Nanobody substitutions against a Planococcus PilZ domain-containing protein

The nanobody covers a patch of strands and adjoining loops on a PilZ domain-containing protein from Planococcus. This surface offers aliphatic and aromatic side chains to pack against, several charges, and backbone groups open to hydrogen bonding. All structures and changes in binding described here are computed predictions rather than measurements.

Target sequence: MSDNRREFFRVSFVRAITGKVGLSEKEEVLVDISSLSAGGLVFEAYLDFALYEQVICSFELLGEPFQLEGKIIRKVAKEHNFEYAVQFNAGQRSVSKLFQQLNTYQIRKRKSVLND

Starting nanobody: EVQLVESGGRLVRTGGSLRLSCAASGFTVISYTVGWFRQAPGKEREVVAAITAGTDTTWHADSVKGRFTISRDNAKNTVYLQMNSLKPEDTAVYYCAAGSSIILKRSNVDYWGQGTQVTVSS

Predicted complex (target, then binder):
């Protein structure tokens, strides 16, 4: 490792996965999640969220559901929608399982590419 | 076979109203994000409204917000665009489009209709 430290890797999806983001479980909207790590995610949505807003993010990875709380730390206006980055709140129990599933996903993706 | 069939485009006067219909077959409209694009002469197709998969969440471009309303009738497998307070700038071919992503973009449309001409005279 060139900088001699461990880093959370980011999975970028060729085709965005569908998730939900909202201020509460009752006020979630469907979104396109384009990348995911143990520390956060990037999503696109039509809905205008405020920068630094606390949100709940729900999605599936490898058939397993996740629900994580986070804060919007980046907001970019696009021509017809918005792109957001979310940093997950510290201390959430499901982060360990998410890390495991991301590792499994990346191993399967790398094996698929090598076999092609 | 998947088909999107637009209807309802015609000539109307400025300030008039028009409702476009998009009848879908070969898939269920609630399973896709469905929307309307328009293409004026010499311009790129641009999205003007969308209704998302799974829910009735809608989006409208700023240029049509307050004047156009997208809606979905799941029983008829049909999506509508109600167009009020029409302006000459709204003159275009209107296309129905469907995609599996939540954000509907020209680049991620899976199915296009043939288009229906809307002409707004002064």
């Amino acid at each position: 490792m060139s900088d001699n430290r461990r880093e959370f890797f980011r999975v970028s999806f060729v085709r965005a996965i569908t998730g939900k983001v909202g201020l509460s479980e009752k006020e979630e909207v469907l979104v396109d999640i384009s990348s995911l790590s143990a520390g956060g995610l990037v999503f696109e949505a039509y809905l205008d969220f405020a920068l630094y807003e606390q949100v709940i993010c729900s999605f599936e990875l490898l058939g397993e559901p996740f629900q994580l709380e986070g804060k919007i730390i980046r907001k970019v206006a696009k021509e017809h929608n918005f792109e957001y980055a979310v940093q997950f709140n510290a201390g959430q129990r499901s982060v360990s399982k998410l890390f495991q599933q991301l590792n499994t996903y990346q191993i399967r993706k790398r094996k698929s590419v090598l076999n092609d | 076979e998947v088909q999107l069939v637009e209807s309802g485009g015609r000539l109307v006067r400025t300030g008039g109203s028009l409702r476009l219909s998009c009848a879908a077959s070969g898939f269920t409209v609630i399973s896709y994000t469905v929307g309307w694009f328009r293409q004026a002469p010499g311009k790129e197709r641009e999205v003007v409204a969308a209704i998302t998969a799974g829910t009735d969440t809608t989006w409208h471009a700023d240029s049509v917000k307050g004047r156009f309303t997208i809606s979905r009738d799941n029983a008829k497998n049909t999506v509508y665009l109600q167009m009020n307070s029409l302006k000459p700038e709204d003159t275009a071919v209107y296309y129905c489009a469907a995609g599996s992503s939540i954000i509907l973009k020209r680049s991620n449309v899976d199915y296009w209709g043939q288009g229906t001409q809307v002409t707004v005279s002064s």

Numbering runs sequentially along each chain and follows no antibody scheme. In the binder's CDR3, Ile102, Ile103 and Leu104 make backbone hydrogen bonds to the target, and Lys105 pairs with target Glu44. From CDR2, Ala50, Thr52 and Trp59 gather around target Tyr46, while Trp59 and framework Val47 rest against target His80. Each variant carries substitutions in the nanobody and is compared with its parent, the best design so far, called the incumbent.

The first variant combines Trp59→Tyr with Ile103→Trp and underperforms the starting design in silico by a wide margin. Originally, Trp59 hydrogen-bonds to the backbone of target His80, and Ile103 nestles among target Glu44, Ala45, Tyr46 and Asn81. The variant has no reliable predicted placement. Tyrosine may miss the hydrogen bond or tryptophan may crowd the isoleucine's site, and the two effects cannot be separated.

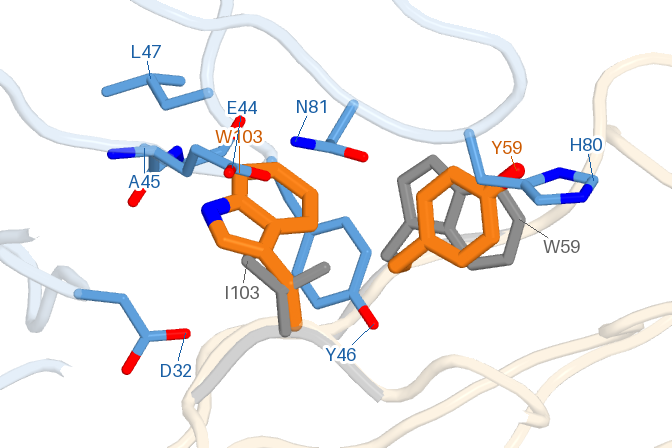
Ile103→Trp and Trp59→Tyr are overlaid on the earlier pose near target Glu44, Tyr46 and His80, with old side chains gray, new ones orange and target residues blue. The close-ups each come from a single predicted structure, whose polar contacts are dashed; the description keeps to bonds found in a majority of the models.

Pairing Ile102→Val with Ile103→Pro also underperforms heavily. Both isoleucines use their backbones to hydrogen-bond to target Asp32, whereas the variant settles into no dependable arrangement. Proline lacks an amide hydrogen and restricts the backbone, so it could disrupt this pairing.

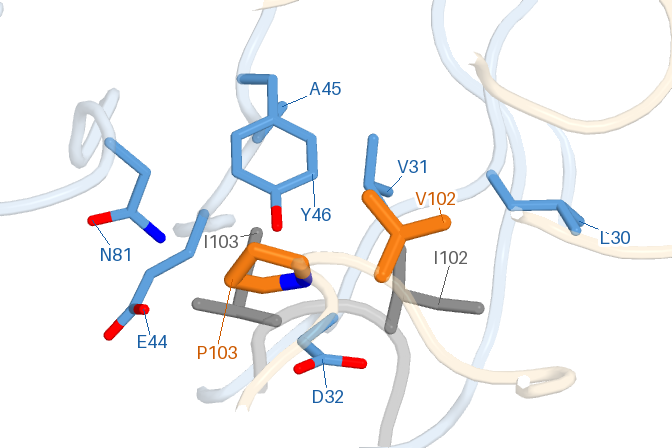
Ile102→Val and Ile103→Pro are shown with target Leu30, Asp32, Glu44 and Tyr46.

Ala50→Tyr, alone in CDR2, falls far below the incumbent in silico. The alanine's methyl group lies against target Tyr46, and with tyrosine there the complex cannot be modelled with confidence. The likely reason is that a space suited to a methyl group cannot take an aromatic ring.

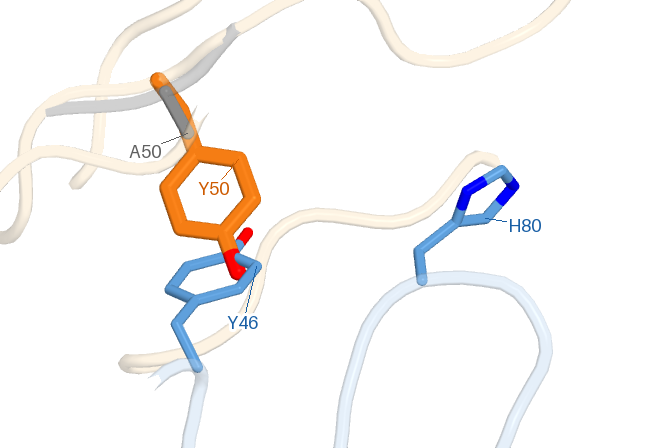
Ala50→Tyr is overlaid on the earlier pose beside target Tyr46 and His80.

With Ile102→Arg and Ile103→Val, the design again underperforms greatly. Ile102 normally lies across target Thr18, Leu30, Val31 and Asp32, but the variant's contacts are uncertain. Arginine brings a long, charged chain to a partly nonpolar patch, and valine may underfill the neighboring site.

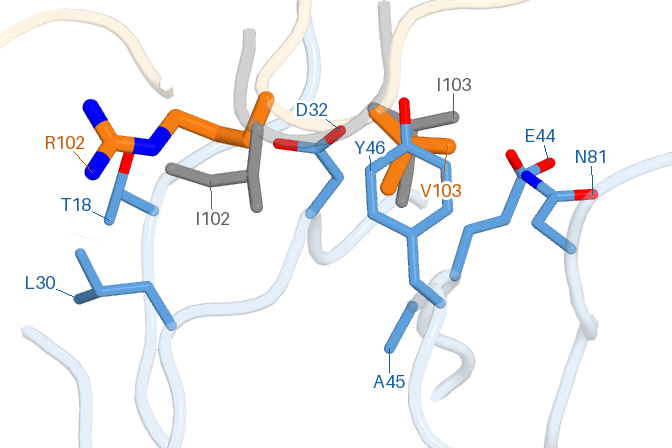
Ile102→Arg and Ile103→Val appear with target Thr18, Leu30, Asp32 and Tyr46.

Ile102→Val by itself outperforms the starting design in silico and becomes the incumbent. Valine gives up the contact with target Thr18 but keeps the packing against Leu30, Val31 and Asp32, along with the backbone hydrogen bond. A smaller branched side chain seems sufficient, although the contacts do not explain why it is preferred. The result also points to proline as the problem in the earlier pair containing this valine.

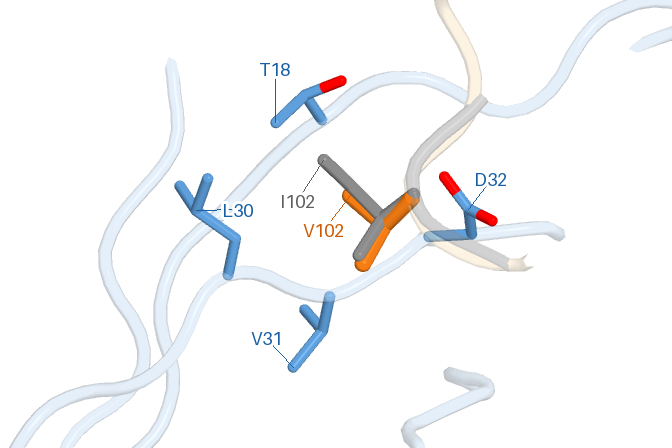
Ile102→Val is shown against target Thr18, Leu30, Val31 and Asp32.

Adding Ser101→Ile and Asp110→Lys in CDR3 gives a variant that underperforms the new incumbent by a large margin. Ser101 only grazes target Asp32, and Asp110 has no lasting partner on the target, yet replacing them leaves no trustworthy model of the complex. Residues with little direct contact may still help shape the loop.

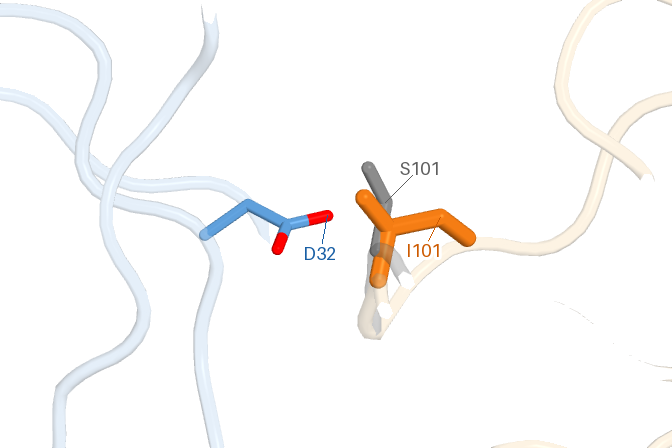
Ser101→Ile is shown beside target Asp32.

Ile103→Leu together with Asp110→Leu underperforms severely in silico. Ile103's fit between target Glu44, Ala45, Tyr46 and Asn81 gives way to an uncertain placement. Leucine has the same size but branches differently, which could matter in a snug site, though losing the aspartate could also be responsible.

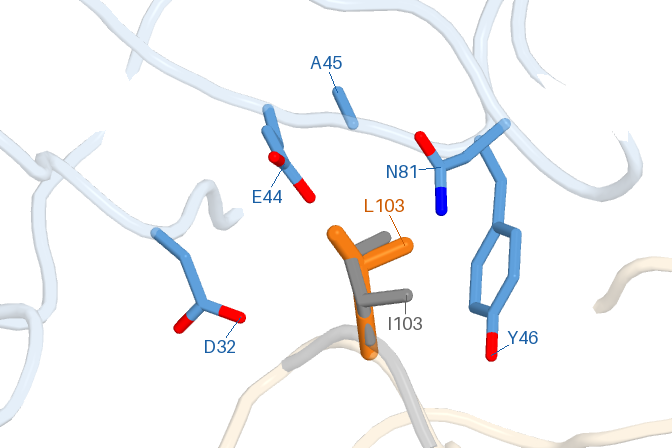
Ile103→Leu appears among target Asp32, Glu44, Ala45, Tyr46 and Asn81.

The neighboring substitutions Ser100→Ile and Ser101→Asp leave the design far behind the incumbent. Ser100 lightly brushes target Arg15 and Thr18, and Ser101 brushes target Asp32. No reliable contacts emerge for their replacements, but aspartate could repel Asp32, and isoleucine may be too bulky.

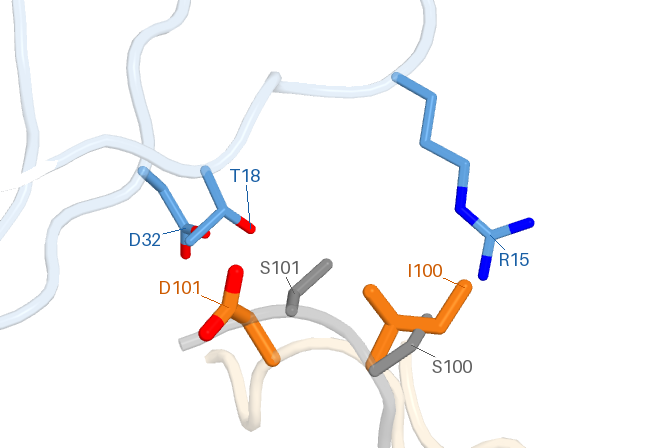
Ser100→Ile and Ser101→Asp are overlaid on the earlier pose near target Arg15, Thr18 and Asp32.

A variant carrying Val102→Asn and Lys105→Asn underperforms sharply. It replaces both the nonpolar side chain against target Leu30 and Val31 and the charge that pairs with target Glu44, and its position on the target is unresolved. Asparagine is plausibly a poor substitute in either role, being polar but uncharged.

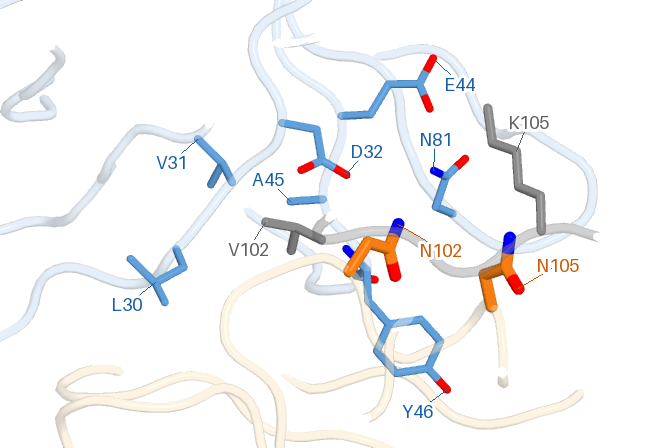
Val102→Asn and Lys105→Asn are shown with target Leu30, Val31, Asp32 and Glu44.

Trp59→Gln underperforms in silico. Glutamine still touches target Tyr46 but loses the packing and hydrogen bond at target His80. The binder's Ala50 and Thr52 also lose their contacts with Tyr46, as does the backbone of its Leu104. The broad tryptophan ring therefore appears to hold this whole part of the interface in position.

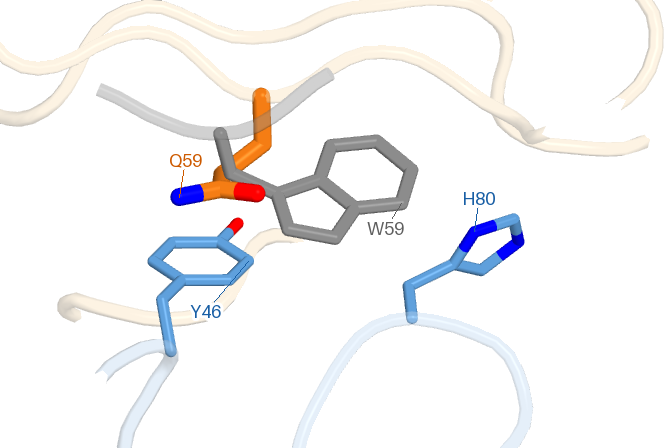
Trp59→Gln is shown next to target Tyr46 and His80.

Combining Ala53→Ile in CDR2 with Ile103→Tyr produces a large drop in predicted binding. Ala53 makes only glancing contact with target Leu30, while Ile103 is closely surrounded. Both replacements add bulk, so crowding is a reasonable guess, but there is no dependable structure to confirm it.

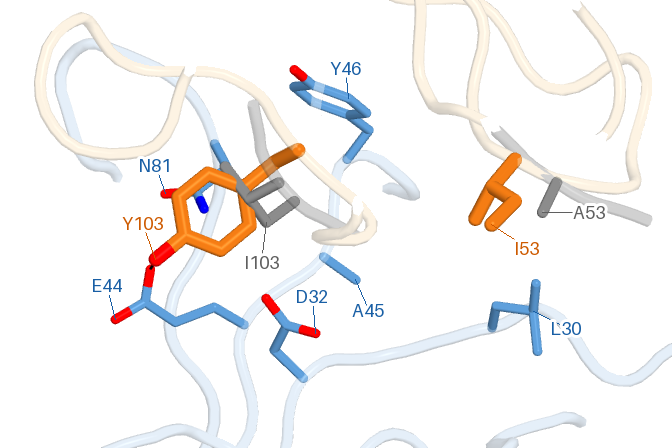
Ile103→Tyr and Ala53→Ile appear with target Leu30, Asp32, Glu44 and Tyr46.

Thr57→Tyr with Ile103→Asp likewise underperforms by a wide margin. Thr57, in CDR2, sits just within reach of target Val29 and Tyr46, and the variant cannot be placed reliably. Aspartate at 103 would exchange nonpolar packing for a negative charge near target Asp32 and Glu44, which looks unfavorable, although the tyrosine may contribute.

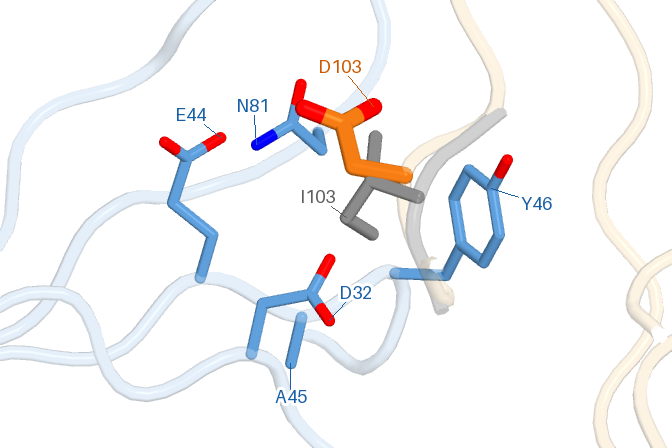
Ile103→Asp is overlaid on the earlier pose among target Asp32, Glu44, Tyr46 and Asn81.

When Lys105→Asn is paired with Asp110→Tyr, the variant underperforms in silico. The salt bridge to target Glu44 disappears and Asn105 finds no stable partner, while Tyr110 gains a hydrogen bond to target Arg15. That gain apparently does not cover the losses. Since Asn105 here still allows a defined complex, Asn102 may have driven the larger decline seen with both asparagines.

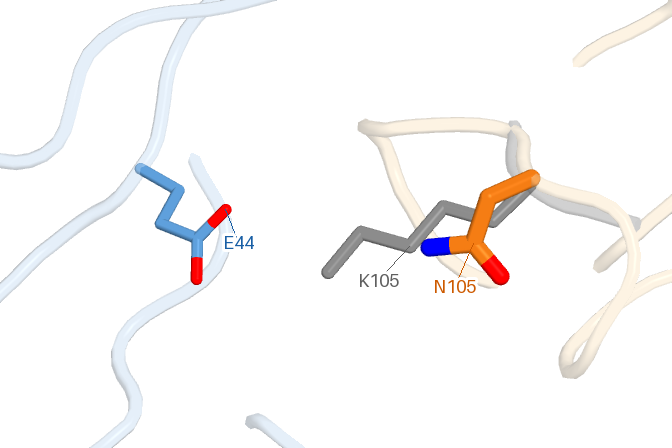
Lys105→Asn is shown beside target Glu44.

Val102→Ile plus Lys105→Glu also underperforms the incumbent. The restored isoleucine regains its contact with target Thr18, but position 105 now puts a negative charge near target Glu44 in place of a salt bridge. Repulsion probably adds to the cost of undoing the favorable valine substitution.

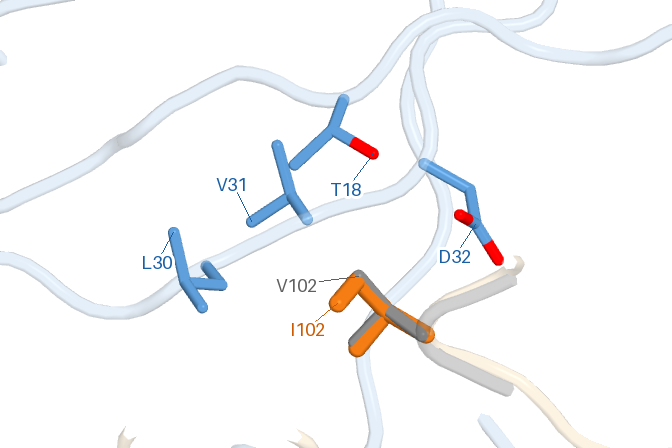
Val102→Ile is shown against target Thr18, Leu30, Val31 and Asp32.

Gly54→Glu with Leu104→Ile outperforms in silico, and both are carried forward alongside Val102. Where glycine has no regular contact, Glu54 in CDR2 just reaches target Lys20 and Leu30, perhaps drawn by the lysine's positive charge. Ile104 preserves the backbone hydrogen bond to target Tyr46. Either substitution could supply the gain. The binder's Lys105 loses its salt bridge to target Glu44, so that pairing seems dispensable in this setting.

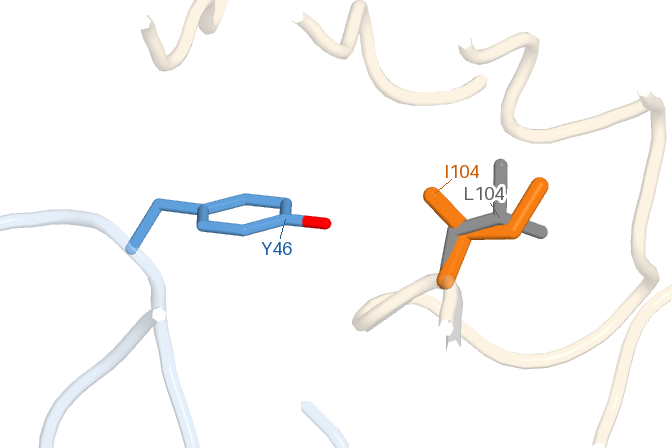
Leu104→Ile is shown beside target Tyr46.

On this new incumbent, Trp59→Gln underperforms once more. This time glutamine keeps both the contact with target Tyr46 and the hydrogen bond to the backbone of target His80, losing only the packing against His80. Taken together, the two glutamine variants suggest that tryptophan's flat surface matters beyond its ability to donate a hydrogen bond.

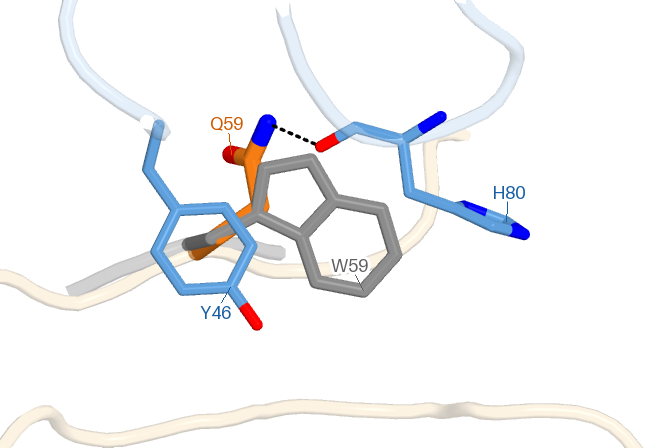
Trp59→Gln appears with target Tyr46 and His80.

Val29→Phe in the binder's CDR1, combined with Ser101→Arg, outperforms the incumbent in silico, and both are kept. Binder position 29 makes no persistent target contact before or after. Arg101 turns a light touch on target Asp32 into packing, and binder Thr55 gains a hydrogen bond to the backbone of target Leu30. Arginine's reach and charge may suit Asp32 enough to offset its closeness to the positive target Arg15, but an indirect effect of the phenylalanine is also possible.

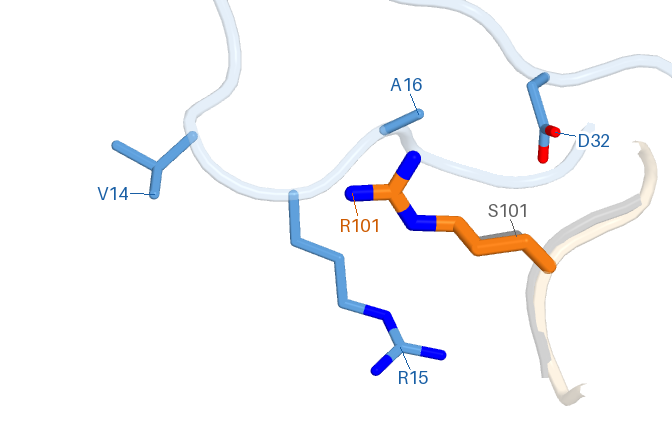
Ser101→Arg is shown with target Val14, Arg15, Ala16 and Asp32.

The best design overall carries Val29→Phe, Gly54→Glu, Ser101→Arg, Ile102→Val and Leu104→Ile. It far outperforms the starting nanobody in silico, and its interface is predicted with confidence.

Final nanobody: EVQLVESGGRLVRTGGSLRLSCAASGFTFISYTVGWFRQAPGKEREVVAAITAETDTTWHADSVKGRFTISRDNAKNTVYLQMNSLKPEDTAVYYCAAGSRVIIKRSNVDYWGQGTQVTVSS

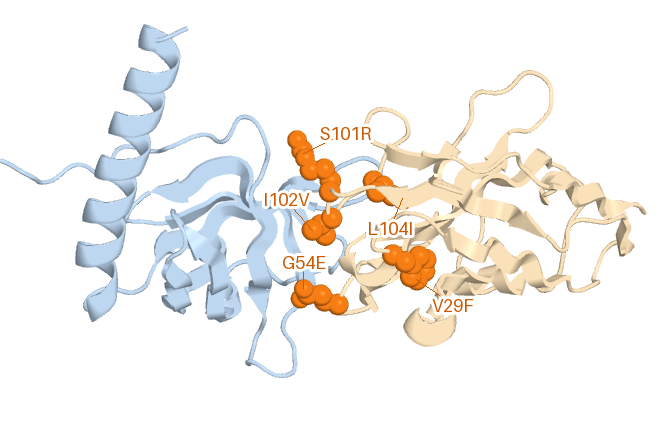
The whole final complex is shown with the target pale blue, the binder pale orange and the side chains that differ from the start as orange spheres.

The predictions favor a binder whose CDR3 backbone at positions 102 to 104 hydrogen-bonds to target Asp32 and Tyr46, with branched, nonpolar side chains along that stretch. Valine is preferred at 102, and isoleucine is compatible with 104. Isoleucine is the safest choice at 103, where every replacement fares much worse, though always alongside another substitution. Around target Tyr46 and His80, the models favor a small Ala50 and a broad, aromatic Trp59.

At the edges, the favored design matches local charges, with Glu54 forming a salt bridge to target Lys20 in the final model and Arg101 lying against target Asp32, although neither is tested alone. Small polar residues complete the interface, with Thr55 and Thr57 against target Val29 and Ser100 hydrogen-bonded to target Arg15. The predictions argue against bulk at binder position 50, loss of the ring at 59 and proline at 103. More tentatively, they discourage polar side chains at 102 and acidic ones facing target Asp32 or Glu44.